The surface covered by this nanobody was a patch of loops, with a little strand and helix, on a DUF1573 domain-containing protein from Flavobacteriia.

Target sequence: MKIIYTTLALSFFFFLYSCNNSTELELGEKTIIKVNEVFDAGEVMKGKIIEAKFSVKNEGKNPLIIGEVRGSCACTVASKPTEPIQPGDTKEIIAKVNTDKMSSGKISKSVRIVANTEPSVTIVTIKAKIKI

Starting nanobody: QVQLVESGGGLVQPGGSLRLSCAASGFTFDNIWMYWVRQAPGKGPEWLSHMHTNKDSAKYTDSVKGRFTISRDNAKNTLYLQMNSLKPDDTAVYYCVAIALDPDPRWYWGQGTQVTVSS

Predicted complex (target, then binder):
């Protein structure tokens, strides 16, 4: 009877270790993105190209992978990181807004950033006031 | 199906050496970021070393720089970690990780291989 209890204790201990190790490994895939949520270009003459810079910092413990980056209508992505961003590092996303066909007044354009984060989609905004 | 299989772990005395292998199947070593990650009991994951499959860019964390060497054989779809001057603090489960970015980010983890360094 004592030998049976010892065997059960060893099995129970082994089982717990296996479960805990697996759970911790799942957290290693995601990281924490920090980016300026708004780029305010201020007043911009119609026909000018707005160049918006978004500083993307990895504040987590895993590499930050930037996947798809897509701008809304009239907004295009000029460049994005093509390498993993190491913990603590900062890289830039550059988006351009073509104002050629815009009316005077306030505009707001979005940039969607897909990454290994929770949530996986981060949305940042470009604001400007178009002058004729 | 993508699969990563680590091998080469085991028990070794301090100061000894081990060479870990990570055999990949289900994809070709092309435009892939490959990582070695370890996790010791009661500690968080530590990203030790990485390299890209298409360019010379081996990087190391300070704790292993000069002792560990990452390398690859693209013809064999295999990543390696040469571990020299092993210390008890190197005791951990070692994982191979592949990160593919195209068309969407995908992460692939191996099952891990145990490395134990004890006198």
């Amino acid at each position: 009877m004592k030998i049976i209890y010892t065997t059960l204790a060893l099995s129970f201990f082994f089982f717990l270790y296996s479960c805990n190790n697996s759970t911790e490994l799942e957290l290693g895939e995601k990281t924490i993105i920090k980016v300026n949520e708004v780029f305010d270009a201020g007043e911009v003459m119609k026909g000018k190209i707005i160049e918006a810079k978004f500083s993307v910092k990895n504040e987590g413990k895993n590499p930050l992978i930037i996947g798809e980056v897509r701008g809304s209508c009239a907004c295009t992505v000029a460049s994005k990181p093509t390498e993993p961003i190491q913990p603590g590092d900062t890289k830039e996303i550059i988006a351009k807004v073509n104002t050629d066909k815009m009316s005077s007044g306030k505009i707001s354009k979005s940039v969607r950033i897909v990454a290994n984060t929770e949530p996986s989609v981060t949305i940042v905004t470009i604001k400007a006031k178009i002058k004729i | 199906q993508v699969q990563l299989v680590e091998s080469g772990g085991g028990l070794v005395q301090p100061g000894g050496s081990l060479r870990l292998s990570c055999a990949a199947s289900g994809f070709t070593f092309d435009n892939i970021w490959m990582y070695w990650v370890r996790q010791a009991p009661g500690k968080g994951p530590e990203w030790l070393s990485h390299m890209h499959t298409n360019k010379d860019s081996a990087k190391y964390t300070d704790s292993v720089k000069g002792r560990f060497t990452i390398s690859r054989d693209n013809a064999k779809n295999t990543l390696y970690l040469q571990m020299n001057s092993l210390k008890p603090d190197d005791t951990a489960v070692y994982y191979c990780v592949a990160i593919a970015l195209d068309p969407d980010p995908r992460w692939y983890w191996g099952q891990g291989t145990q490395v134990t360094v004890s006198s």

All structures and outcomes here were computed, and none was confirmed by experiment. Residues are numbered sequentially along each chain, not by an antibody scheme.

## Step 1: position 107

Swapping tryptophan 107 to glutamine, in the binder's CDR3 loop, yielded a looser predicted binder than the starting design. Neither could be placed reliably on the target, so no contacts explained the cost of trading a large ring for a polar amide.

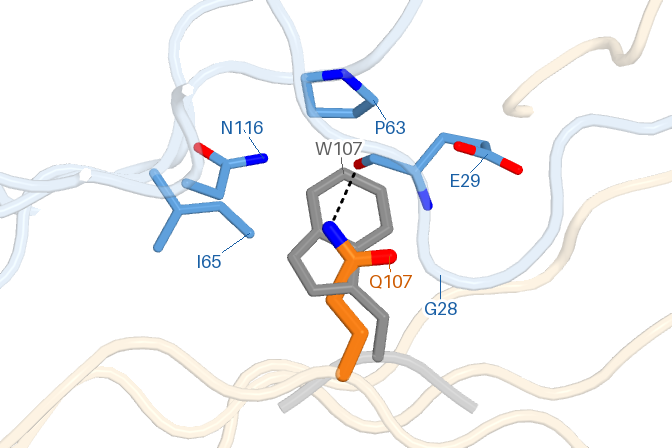
Tryptophan 107 (gray) to glutamine (orange), with target residues in blue, including Glu29, Pro63, Ile65 and Asn116. Here and below, any dashes link polar atoms that lie close in one sampled model; only those that persist from model to model count as bonds in the text.

## Step 2: position 107

Tryptophan 107 to lysine was predicted to disfavor complex formation relative to the start. This put a flexible, positively charged chain in CDR3, but where it lay on the target remained uncertain.

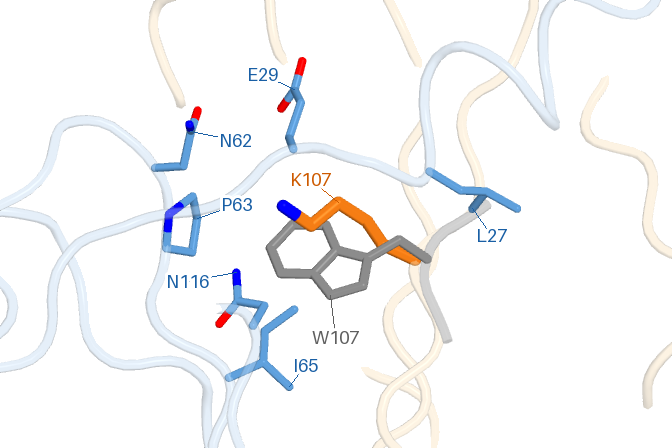
Tryptophan 107 to lysine, with the old binder overlaid on the new pose, near target Glu29, Pro63 and Ile65.

## Step 3: position 35

With tyrosine 35 to threonine in CDR1, the nanobody was modelled to bind more loosely than the start. Threonine kept a hydroxyl but gave up the ring and its reach, which may have mattered, though there was no dependable pose to check.

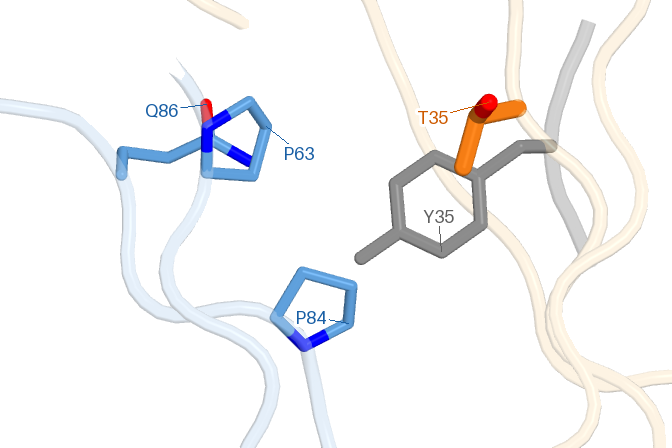
Tyrosine 35 to threonine, with target Pro63, Pro84 and Gln86.

## Step 4: CDR2 and CDR3

Four swaps came together: histidine 50 to arginine and lysine 55 to phenylalanine in CDR2, and leucine 101 to tyrosine and tryptophan 107 to methionine in CDR3. Per the model, they probably lowered affinity. The binding geometry stayed unresolved, and no single swap could be blamed.

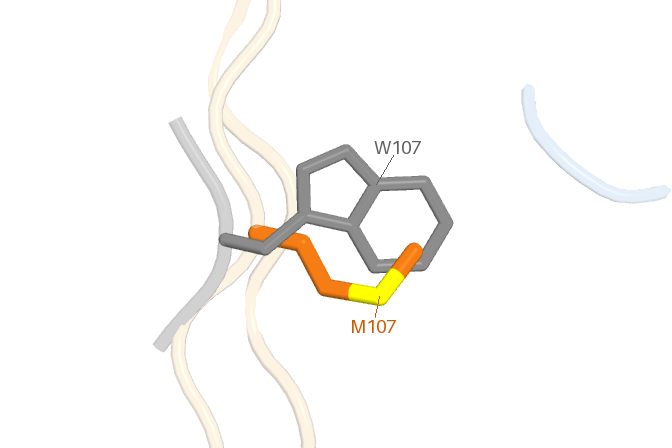
Tryptophan 107 to methionine, with the old binder overlaid on the new pose and no target residue near enough to draw.

## Step 5: all three CDRs

The variant combining tyrosine 35 to serine, histidine 50 to tyrosine and isoleucine 99 to glutamate was expected to bind less avidly than the start. It removed a ring from CDR1, enlarged one in CDR2 and added a charge to CDR3, with no trustworthy contacts to interpret.

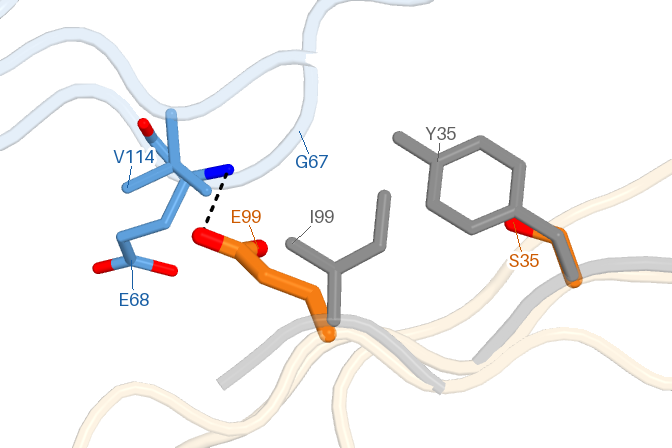
Isoleucine 99 to glutamate and tyrosine 35 to serine, with the old binder overlaid on the new pose, near target Gly67, Glu68 and Val114.

## Step 6: position 107

Tryptophan 107 to histidine, applied to the starting design, gave a looser predicted binder, again without a settled pose. Since glutamine and lysine had also fallen short, this CDR3 position seemed to prefer a hydrophobic side chain.

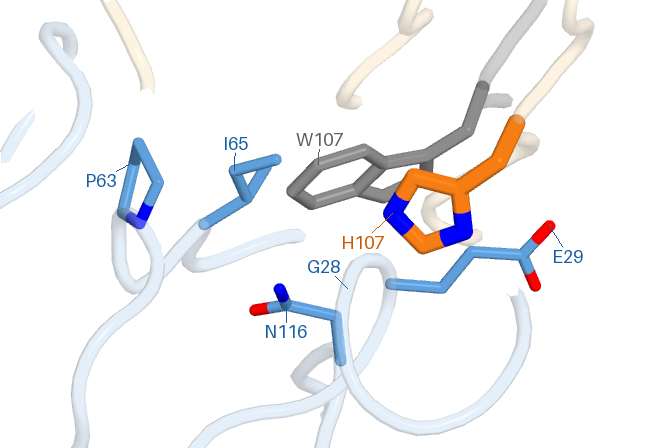
Tryptophan 107 to histidine, with target Glu29, Pro63, Ile65 and Asn116.

## Step 7: position 101

Leucine 101 to isoleucine in CDR3 left predicted complex formation about the same. The swap moved a branch while preserving size and hydrophobicity, and the pose remained uncertain. The start was still the best design so far.

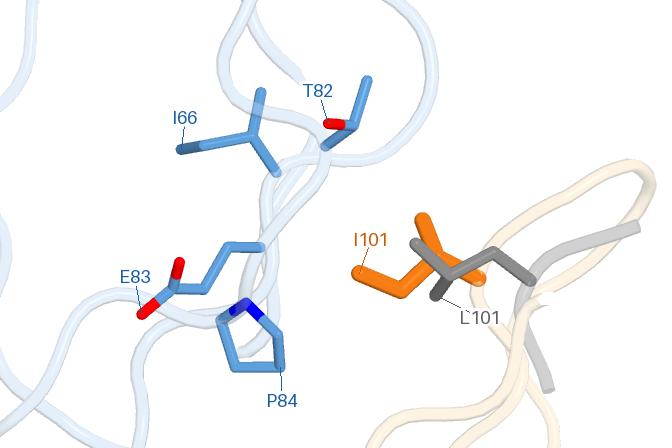
Leucine 101 to isoleucine, with the old binder overlaid on the new pose, near target Ile66, Thr82, Glu83 and Pro84.

## Step 8: position 105

With proline 105 to isoleucine in CDR3, the nanobody was predicted to bind more tightly, and the swap was kept.

A well-defined pose now emerged, in which the binder's Ile105 and Leu101 both rested against target Ile65. Isoleucine plausibly offered a better nonpolar partner for that side chain. Removing proline, whose ring restricts the backbone, may also have let the loop adopt a more suitable shape.

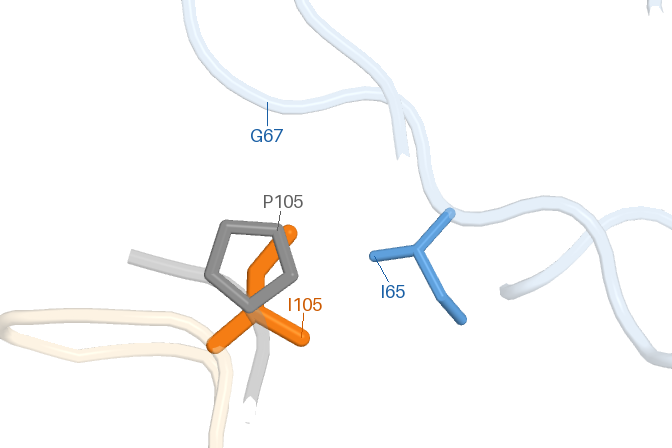
Proline 105 to isoleucine, with target Ile65 and Gly67.

## Step 9: CDR1 and CDR3

This step combined phenylalanine 29 to serine and tryptophan 33 to tyrosine in CDR1 with leucine 101 to alanine and isoleucine 105 to tyrosine in CDR3. Per the model, the set probably lowered affinity, and it was dropped.

Beforehand, binder Trp33 had lain against target Glu83 and Pro84, binder Leu101 and Ile105 had covered target Ile65, and binder Phe29 had made no lasting contact. The variant had no reliable pose. Disturbing two packing sites at once was a plausible cause, though the swaps could not be separated.

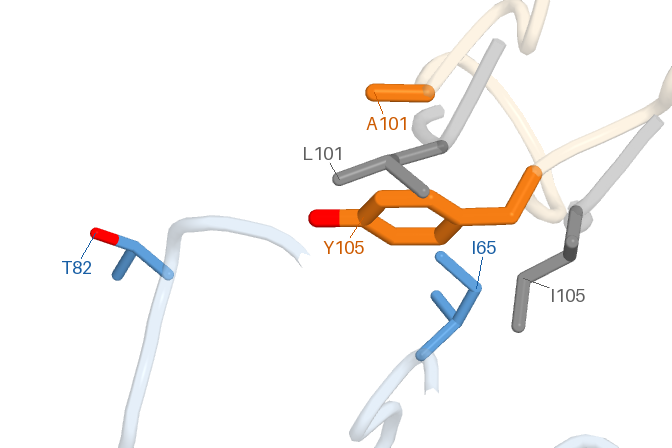
Isoleucine 105 to tyrosine and leucine 101 to alanine, overlaid on the earlier design's pose, with target Ile65 and Thr82.

## Step 10: position 107

The tryptophan 107 to phenylalanine variant was expected to bind more avidly than the best design so far, and replaced it.

Tryptophan had leaned on target Glu29 alone, whereas phenylalanine also reached target Pro63 and Ile65. A compact, wholly nonpolar ring apparently fitted this hydrophobic spot better, consistent with the poorer results for polar replacements. The gain came despite losses elsewhere: binder Pro45 and His50 parted from target Leu27 and Gln86 respectively, and binder Trp109 lost its hydrogen bond to target Glu29.

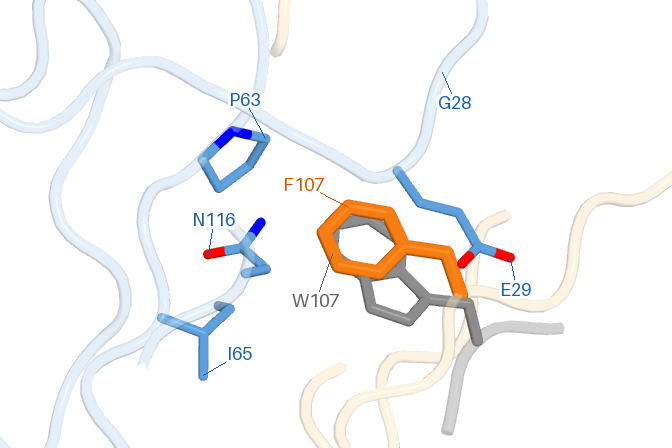
Tryptophan 107 to phenylalanine, with target Glu29, Pro63, Ile65 and Asn116.

## Step 11: CDR2 and CDR3

Asparagine 54 to glycine and lysine 55 to serine in CDR2, applied with leucine 101 to isoleucine and proline 103 to leucine in CDR3, yielded a tighter predicted binder. All four were carried forward.

Of these positions, only 101 touched the target consistently, meeting its Ile65 both before and after. The pose shifted, however, giving binder His50 a hydrogen bond to target Glu83 and settling binder Phe107 against target Asn116. Binder Tyr35 lost its packing against target Gln86, and binder Trp47 its hydrogen bond to the backbone of target Lys61. Adding a glycine and removing a proline may have reshaped the loops, but no one swap could take the credit.

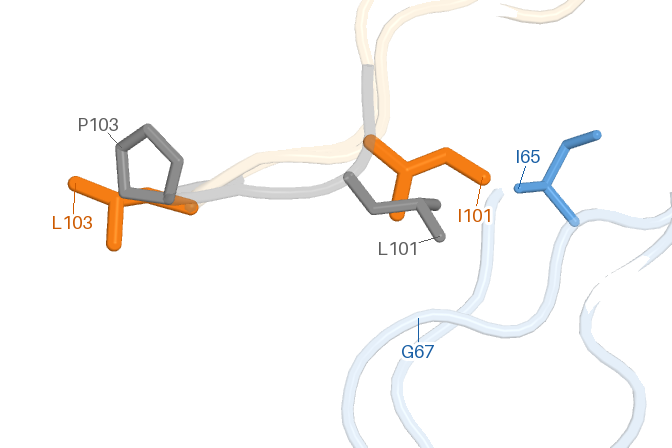
Leucine 101 to isoleucine and proline 103 to leucine, with target Ile65 and Gly67.

## Step 12: all three CDRs

Tyrosine 35 to isoleucine, lysine 59 to arginine and isoleucine 101 to phenylalanine together were predicted to strongly disfavor complex formation, and were discarded.

Binder Tyr35 had nestled against target Pro63 and Pro84 while hydrogen bonding to Gln86; isoleucine, shorter and without a hydroxyl, kept none of this. In CDR2, arginine preserved lysine's salt bridge to target Glu83. The binder's bulkier Phe101 left target Ile65 for Gly67, Val114 and Ala115.

As the pose moved, binder Trp47 and His50 traded hydrogen bonds with target Asn62 and Glu83 for packing against Ile65 and Pro84, and binder Ile105 came away from target Ile65. The new contacts apparently could not make up for the old.

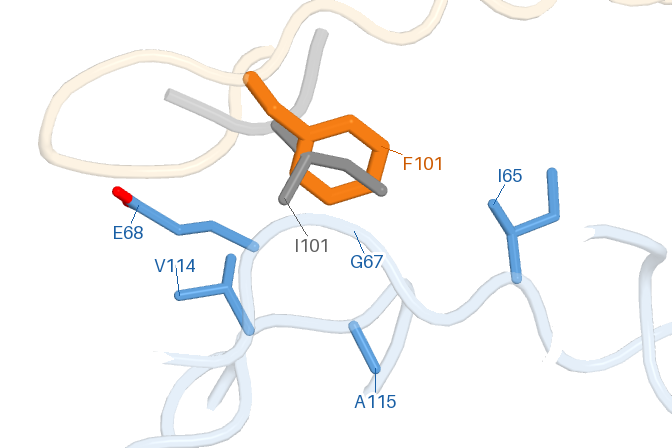
Isoleucine 101 to phenylalanine, with the old binder overlaid on the new pose, near target Ile65, Gly67, Val114 and Ala115.

## Step 13: all three CDRs

With tyrosine 35 to histidine, histidine 50 to arginine, isoleucine 105 to aspartate and phenylalanine 107 to arginine, the nanobody was modelled to bind far more loosely. None was kept.

No dependable pose remained. Binder Ile105 had packed against target Ile65, Ala115 and Asn116, and binder Phe107 against target Glu29 and Asn116, so burying charges there was probably costly. The other swaps altered the binder's hydrogen-bond partners for target Gln86 and Glu83, and may have contributed too.

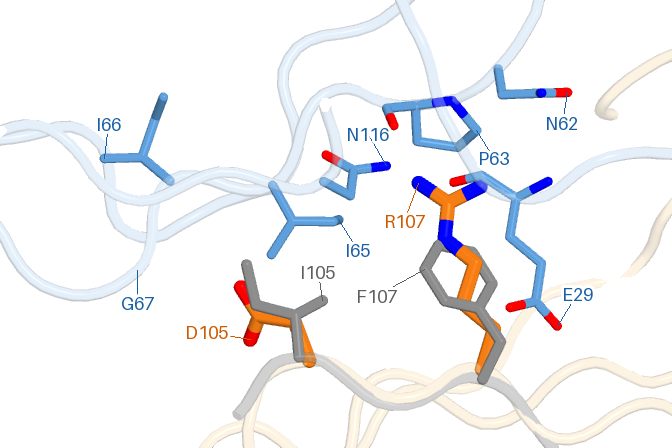
Isoleucine 105 to aspartate and phenylalanine 107 to arginine, overlaid on the earlier design's pose, with target Glu29, Pro63, Ile65 and Asn116.

## Step 14: CDR1 and CDR2

Aspartate 30 to threonine in CDR1 came with threonine 53 to isoleucine and serine 57 to glutamate in CDR2. Per the model, they probably boosted affinity, and all three were kept. None of these positions touched the target consistently before or after, so the contacts did not explain the gain.

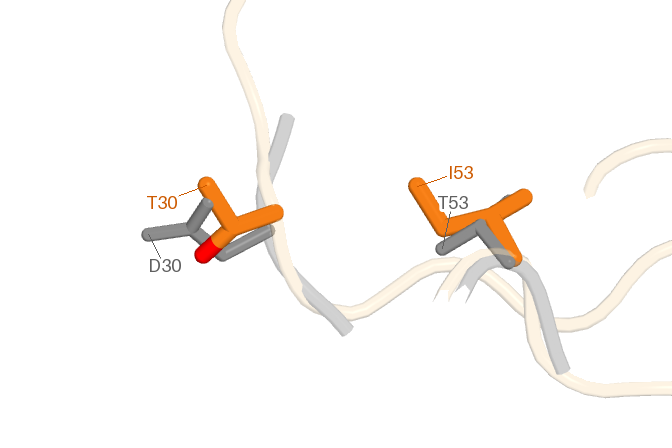
Aspartate 30 to threonine and threonine 53 to isoleucine, with no target residue near enough to draw.

## Step 15: CDR2 and CDR3

The variant with lysine 59 to arginine, isoleucine 105 to tyrosine and phenylalanine 107 to isoleucine was expected to bind far less avidly than the best design so far, and was dropped.

Binder Lys59 had paired with target Glu83, and binder Ile105 and Phe107 had shared target Ile65 and Asn116. The variant could not be placed reliably. Because arginine had kept the salt bridge in step 12, the reshaped CDR3 side chains seemed the likelier cause, though neither was tested alone.

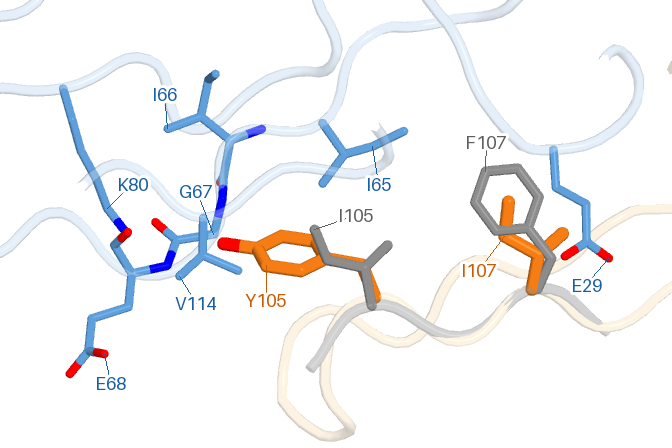
Isoleucine 105 to tyrosine and phenylalanine 107 to isoleucine, overlaid on the earlier design's pose, with target Glu29, Ile65, Gly67 and Val114.

## What the predictions favored

The best design overall came from step 14 and also carried the swaps of steps 8, 10 and 11. It had a confidently modelled interface and far better predicted binding than the start.

Final nanobody: QVQLVESGGGLVQPGGSLRLSCAASGFTFTNIWMYWVRQAPGKGPEWLSHMHIGSDEAKYTDSVKGRFTISRDNAKNTLYLQMNSLKPDDTAVYYCVAIAIDLDIRFYWGQGTQVTVSS

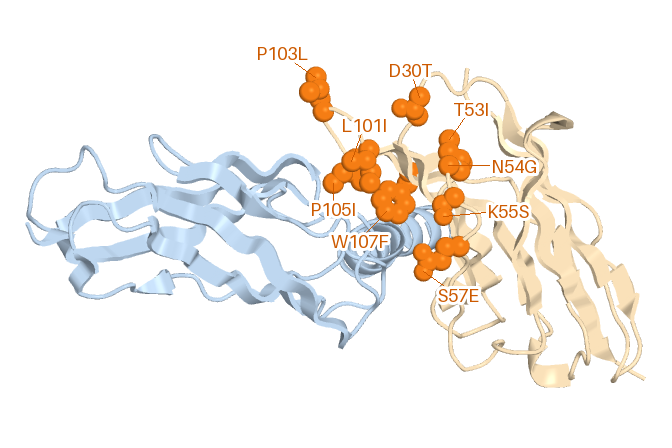
The final complex, with the target pale blue, the binder pale orange and side chains that differ from the start as orange spheres.

The predictions favored a hydrophobic CDR3 cluster around target Ile65: branched aliphatic side chains at binder positions 99, 101 and 105, and a compact aromatic ring at 107 that also reached target Glu29 and Asn116. Binder Ile105 and Phe107 had the clearest support, each having helped as a lone swap.

Around that cluster, the favored design paired rings with polar contacts. Binder Tyr35 lay against target Pro63 and Pro84 and hydrogen bonded to Gln86. Target Glu83 took a hydrogen bond from binder His50 and a salt bridge from binder Lys59. Binder Trp33 covered target Glu83 and Pro84 and hydrogen bonded to the Thr82 backbone, while framework Trp47 and Trp109 added packing and hydrogen bonds at target Asn62 and Glu29 respectively.

The predictions argued against polar or charged side chains at binder position 107 and against shortening Tyr35. Less certainly, since they appeared only in combinations, tyrosine or aspartate at 105, alanine or an aromatic ring at 101, and methionine or isoleucine at 107 were also choices to avoid.